# Nanobody replacements against a durum wheat protein

The target is an NAD-dependent epimerase/dehydratase domain-containing protein from Triticum turgidum subsp. durum.

Target sequence: MDPCRIIDGEADETCWSDLEFCKNTKTAAEQAAWELAKERKLDLVVINPPLVLGPLLQTVVNASTLHTAKYLDGSMQTYTNAAQAYVHVWDVADAHVRAYEMPNAHGQYLCAGRTLHRSEVCCILAKFFLEYPVPTRCKEGAGEMKKGCRFSSRRIMELGVGITPASQCLYDTVTSLQDKGILPRRHADMS

Starting nanobody, numbered sequentially along the chain: QVQLVESGGGLVQAGGSLRLSCGASGTSFIPNIMGWYRQASGKQRELVASIHSRGYTRYADSVKGRFTISRDNAKNTVYLQMNSLKPEDTAVYYCKALKFTDDDEDEYWGQGTQVTVSS

Folding the sequences together gives this model.
């Protein structure tokens, strides 16, 4: 693999094909799309988000929503030593709109917020939502926390897309789960 | 320092309408979420409606279809249009604003405005 271009200790679009951070199936499908666009002389623009969080429009719990909900429903006694990049669903939507509107948009754009360790995720959730049994200890103990991969959103931000704070991503996810009856509210009236 | 000032409360007959306003002053930033909570005598404070700076709204089930929340980001003001008012809507209505940072939130409350719905 060619070395990634690193900006401020972050991976950018020149490193996105690094398979250590992407599943082969997703990368293979993306490669096929680029090869087809090249063969057909199409102007392909791809928005590439990490785990997408934020308000749900549906009542069905998906993998992204389950990722957050598992720390709130008592099913997890500890968190694992792992880190994950997140992004707000509305920033991803804005990215698609901006890529369509801007005539200079081309190629691939990362659209990623902060990379958070599970300890940081649990800390934020516990701070905002005291009513849930959020894990406070790492399963692997007090050793060195894995940092995970950080991603640069510089290219998409140059198109005018803002990146929502990770705290708001988590807040909006949890309040959506509460509104849809997937998570209870402690001492809250039913409104 | 952020201050929230409510207005528009008062006495109204059942079936009537009121419009609440809440202005946020003392800040150069736009709160990420603004909203209205209410507290009836002897009850806990409950969400009525909230609105994100991007326009996403939440409503309590008891007010859906009757109340409409809106905001004017240029004026840093949130509004609650209350139609088809019922005696059970009687409460003190509080304005709330949230501003998120990377790992925390700042929460602001107004002093409240009384809404009384007579039969």

All structures and outcomes here are model predictions, untested by experiment.

## Positions in CDR2 and CDR3

The first mutant is R58Q in CDR2. The binder's Arg58 lies against target Thr175 and Asp179, forming a salt bridge with the latter, but also sits near the like-charged target Arg185. Predicted binding is about the same, so the starting design remains the running best. Gln58 hydrogen-bonds to Thr175 and still touches Asp179, while the pose shifts and CDR3 rearranges its contacts. The new bond and reduced repulsion may offset the lost salt bridge.

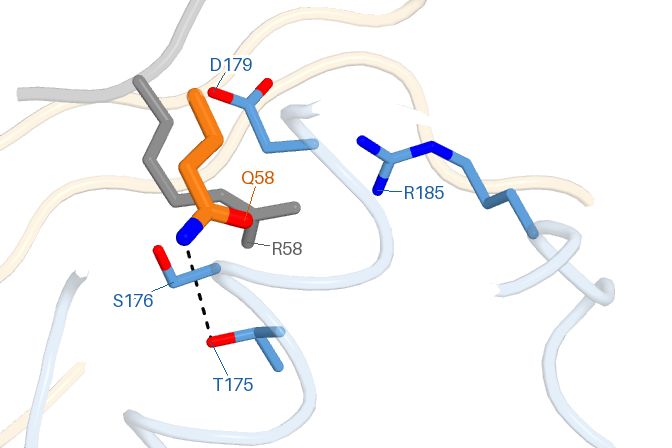
R58Q, with the old side chain gray, the new one orange, and target Thr175, Asp179 and Arg185 blue. Throughout, dashed lines are the polar contacts of just the one model drawn; the description keeps to bonds found in a majority of the models.

T101S alters a CDR3 threonine that makes a backbone hydrogen bond with target Ser167. The modelled interaction gets stronger, and this becomes the running best. Ser101 only grazes target Pro165 and Ser167, but its neighbors change partners. Binder Asp102 trades its backbone bond with Ser167 for one with target Arg114, and binder Glu105 gains a salt bridge and a backbone bond with target Lys127. Some packing is lost elsewhere, yet removing the methyl group may let the loop settle more comfortably.

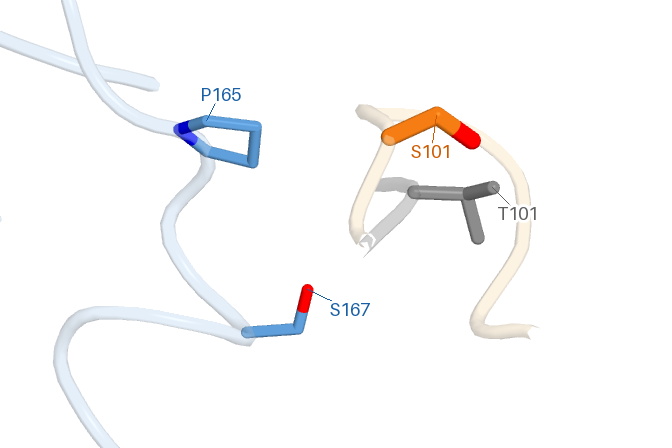
T101S beside target Pro165 and Ser167.

R54Y replaces a CDR2 arginine that rests on target Trp90 and forms salt bridges with target Asp91 and Asp94. This mutant is predicted to bind far more weakly and is dropped. Tyr54 keeps the Trp90 contact and hydrogen-bonds to target His88 and Asp172. The salt bridges are gone, and the bulky, rigid ring may also fit this spot poorly.

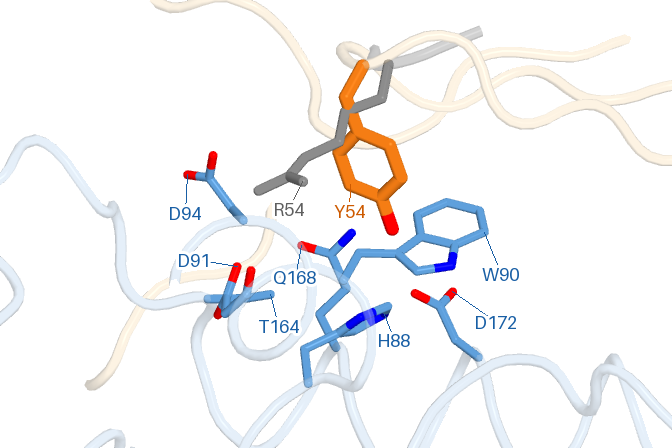
R54Y among target His88, Trp90, Asp91, Asp94 and Asp172.

R58K changes the binder arginine that touches target Thr175 and pairs with Asp179. The replacement is expected to reduce affinity sharply, so arginine stays. Lys58 keeps the salt bridge but leaves Thr175, while binder His52 and Tyr56 lose packing against target Asp172 and Pro55, respectively. Charge alone seems insufficient; arginine's broad guanidinium group may help seat CDR2.

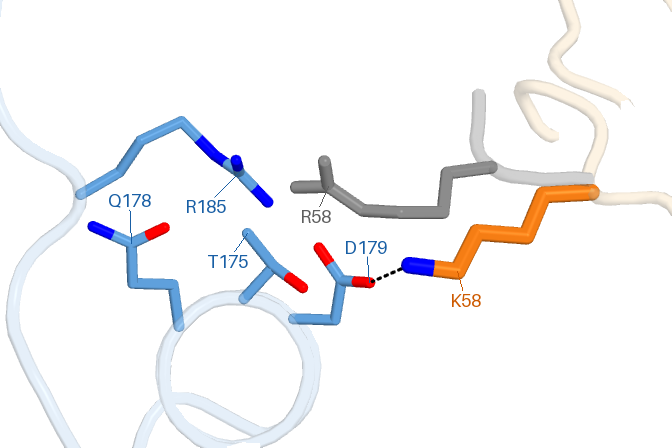
R58K with target Thr175, Asp179 and Arg185.

## CDR3 around target Phe128

F100Y adds a hydroxyl to binder Phe100, which nestles among target Phe128, Pro165, Ser167, Gln168 and Tyr171. By the model, the mutant is much less likely to bind, and it is discarded. No reliable pose emerges, so there are no new contacts to interpret. Plausibly the site lacks room or a bonding partner for the hydroxyl.

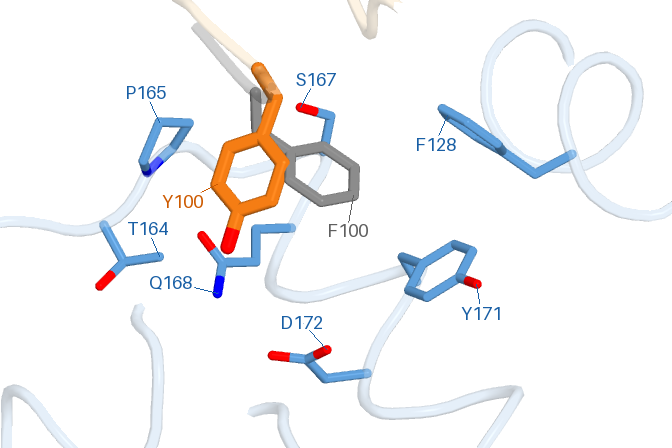
F100Y laid onto the earlier design's pose, with target Phe128, Pro165, Gln168 and Tyr171.

E105D shortens binder Glu105, which has a salt bridge and backbone bond with target Lys127, touches Phe128 and hydrogen-bonds to Ser167. Predicted binding hardly changes, leaving the running best in place. Asp105 retains the hydrogen bonds and the Phe128 contact without the salt bridge, suggesting that this charge pair contributes little.

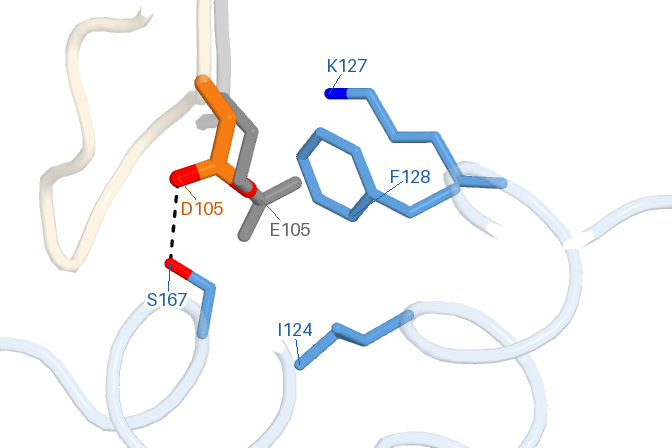
E105D near target Lys127, Phe128 and Ser167.

F100I puts a branched aliphatic chain where the binder's phenyl ring meets target Phe128, Tyr171 and their neighbors. The modelled interaction gets much weaker, and Phe100 is retained. The model cannot place this mutant with confidence. Hydrophobicity alone apparently falls short, perhaps because isoleucine branches close to the backbone and cannot fill the space as a flat ring does.

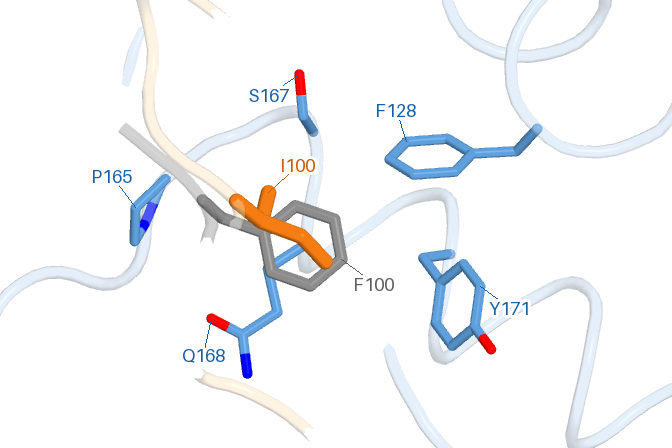
F100I with target Phe128, Pro165 and Tyr171.

## CDR2 beside target Trp90

R54H again replaces the binder arginine that contacts target Trp90, Asp91 and Asp94. The mutant is predicted to bind more tightly, so R54H joins T101S in the running best. His54 makes no persistent target contact here, and binder Asn32 loses its packing against target Gln168, so the contacts do not explain the gain. The salt bridges are evidently dispensable, which means their loss alone is unlikely to explain the tyrosine result.

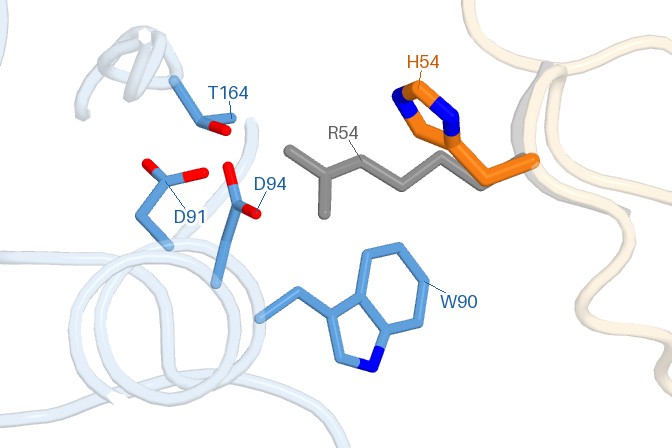
R54H beside target Trp90, Asp91 and Asp94.

## Along the target helix from Ser167 to Asp179

F100Y returns, now alongside His54, with binder Phe100 still set between target Phe128 and this helix. Predicted binding is again far weaker, and the replacement is left out. Once more there is no dependable pose, suggesting that the hydroxyl is a problem with either residue at binder position 54.

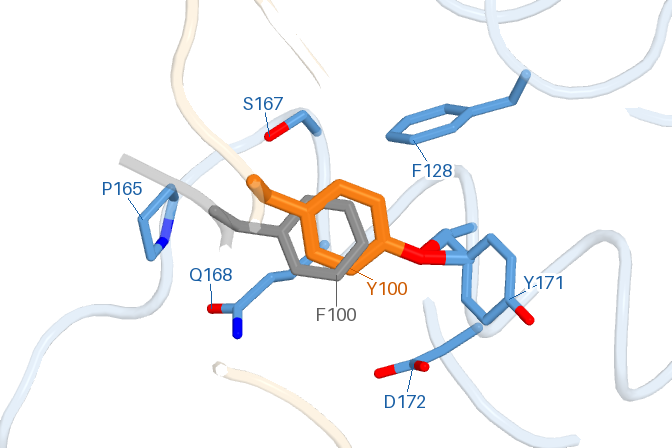
F100Y among target Phe128, Ser167, Gln168 and Tyr171.

F100W enlarges the same binder ring, whose partners include target Pro165 and Tyr171. The model rates this mutant much less likely to bind, so the running best stands. Without a trustworthy pose the reason is a guess, but indole may simply be too large.

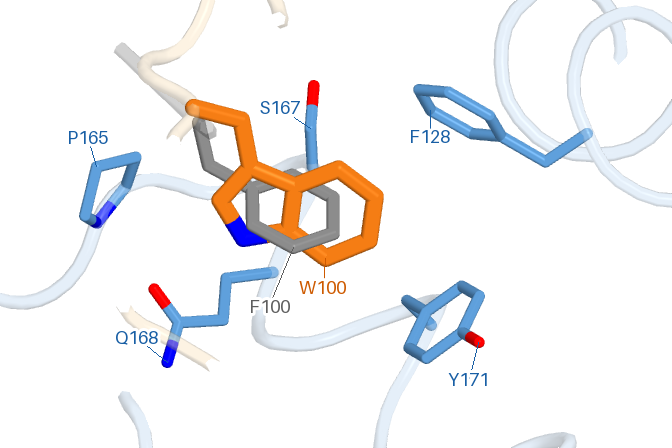
F100W with target Phe128, Pro165 and Tyr171.

R58Y puts an aromatic ring in place of the binder arginine spanning target Thr175 and Asp179. A large reduction in affinity is expected, and Arg58 remains. Tyr58 leans on Asp179 without a salt bridge and misses Thr175, although binder Asn32 regains its packing with target Gln168. Lysine also loses Thr175 while the tolerated glutamine keeps it, so that contact may matter more than charge.

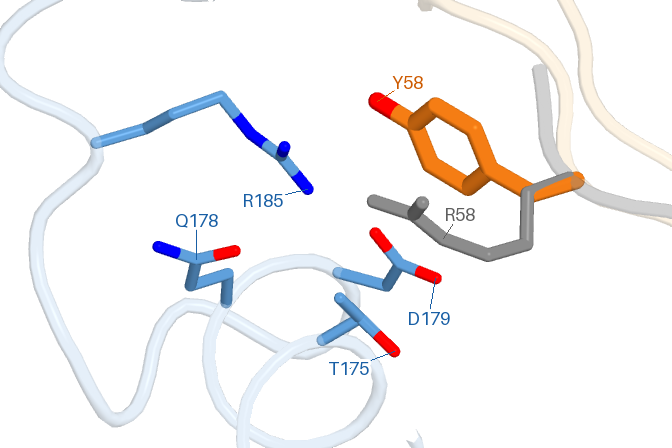
R58Y near target Thr175, Asp179 and Arg185.

H52N replaces a CDR2 histidine that touches target Trp90 and Asp172 and hydrogen-bonds to the latter. The modelled interaction gets weaker, so histidine is kept. Asn52 preserves the hydrogen bond but not the packing, and binder Tyr56 also leaves Trp90. Binder Ser53 gains a bond to target Gln168, and binder His54 reaches target His88 and Thr164, but these apparently cannot make up for the ring's close fit.

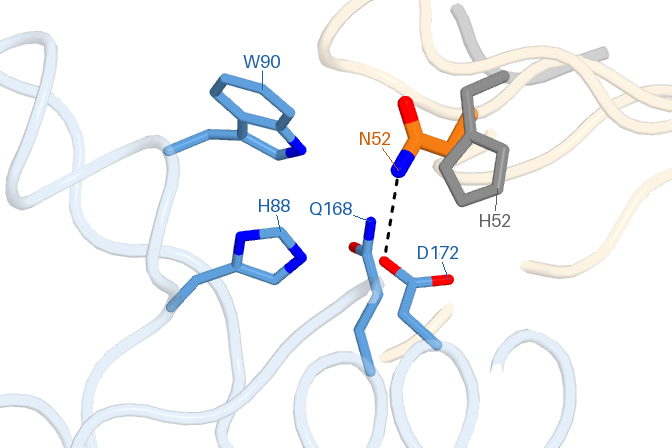
H52N with target His88, Trp90, Gln168 and Asp172.

F100L tries leucine where binder Phe100 contacts target Phe128, Pro165, Ser167, Gln168 and Tyr171. It is predicted to bind more weakly, though less drastically than the other replacements here, and is not kept. Leu100 reaches all those partners except Pro165. CDR3 picks up other contacts, but binder Glu105 loses its salt bridge to target Lys127 and its bond to Ser167. Leucine seems only a partial mimic of the ring.

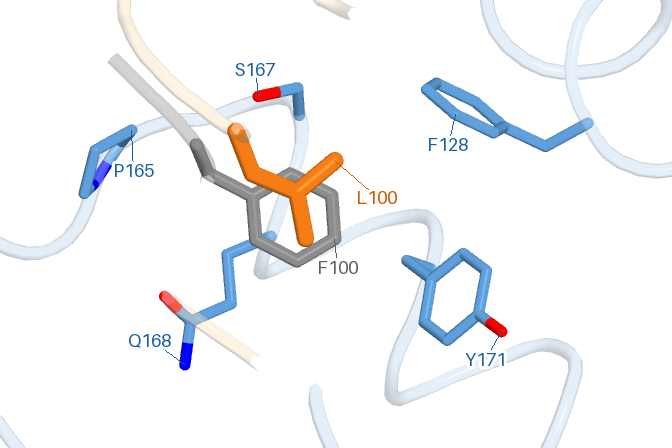
F100L among target Phe128, Pro165, Ser167 and Tyr171.

## CDR3 facing target Lys127

E105K reverses the charge of the binder glutamate that pairs with target Lys127 and touches Phe128 and Ser167. The replacement is expected to enhance affinity and enters the running best. Lys105 gives up the Lys127 and Ser167 contacts and lies against target Phe128 and Tyr171. Binder Ser101 and Asp102 recover backbone bonds with Ser167, Asp102 loses its bond to target Arg114, and binder Asn32 again meets target Gln168. Lysine's long chain and positive tip may suit the aromatic surface, though the loop adjustment could also contribute.

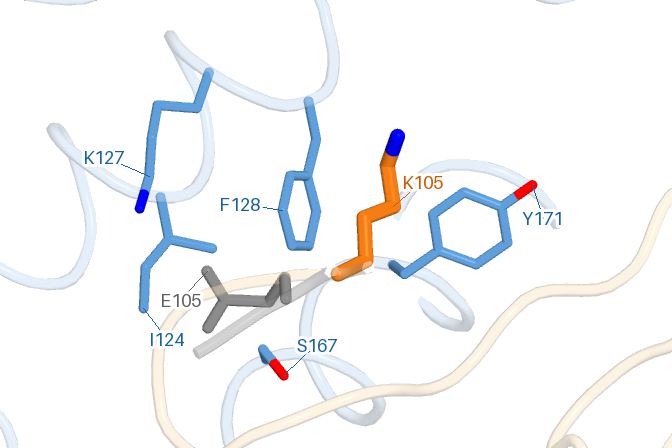
E105K with target Lys127, Phe128, Ser167 and Tyr171.

D103Y replaces a binder aspartate that touches target Ile124 and makes a backbone bond with Lys127. Predicted binding is essentially unchanged, so Asp103 stays. Tyr103 keeps that bond and exchanges Ile124 for target Arg114, Leu116 and Glu120, while binder Asp102 gains a salt bridge with Arg114. The backbone may matter more than the side chain here.

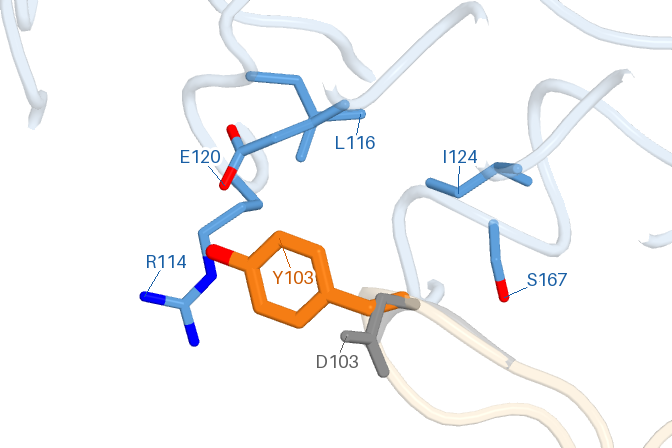
D103Y near target Arg114, Leu116, Glu120 and Ile124.

## The whole interface

The best design overall carries T101S, R54H and E105K. It is predicted to bind far more tightly than the start, with a confidently modelled interface in which binder His54 now touches and hydrogen-bonds to target Trp90.

Final sequence: QVQLVESGGGLVQAGGSLRLSCGASGTSFIPNIMGWYRQASGKQRELVASIHSHGYTRYADSVKGRFTISRDNAKNTVYLQMNSLKPEDTAVYYCKALKFSDDDKDEYWGQGTQVTVSS

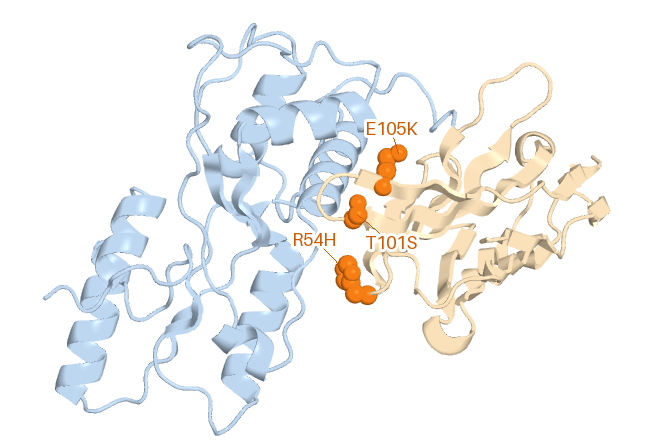
The final complex, with the target pale blue, the binder pale orange and the side chains changed by R54H, T101S and E105K as orange spheres.

In CDR3, the predictions favor covering target Phe128 and Tyr171 with phenylalanine at binder position 100 and lysine at 105. Avoid tyrosine, tryptophan and isoleucine at 100; even leucine carries a cost. Serine is preferred over threonine at 101, where the loop's backbone bonds with target Ser167, and 103 accepts aspartate or tyrosine.

In CDR2, they favor histidine at 52 to both touch and hydrogen-bond to target Asp172, and a compact histidine at 54 beside target Trp90. Position 58 does best with a polar side chain that reaches target Thr175, either arginine or glutamine. Avoid asparagine at 52, tyrosine at 54, and lysine or tyrosine at 58. Across this modelled interface, fit appears to count for more than preserving salt bridges.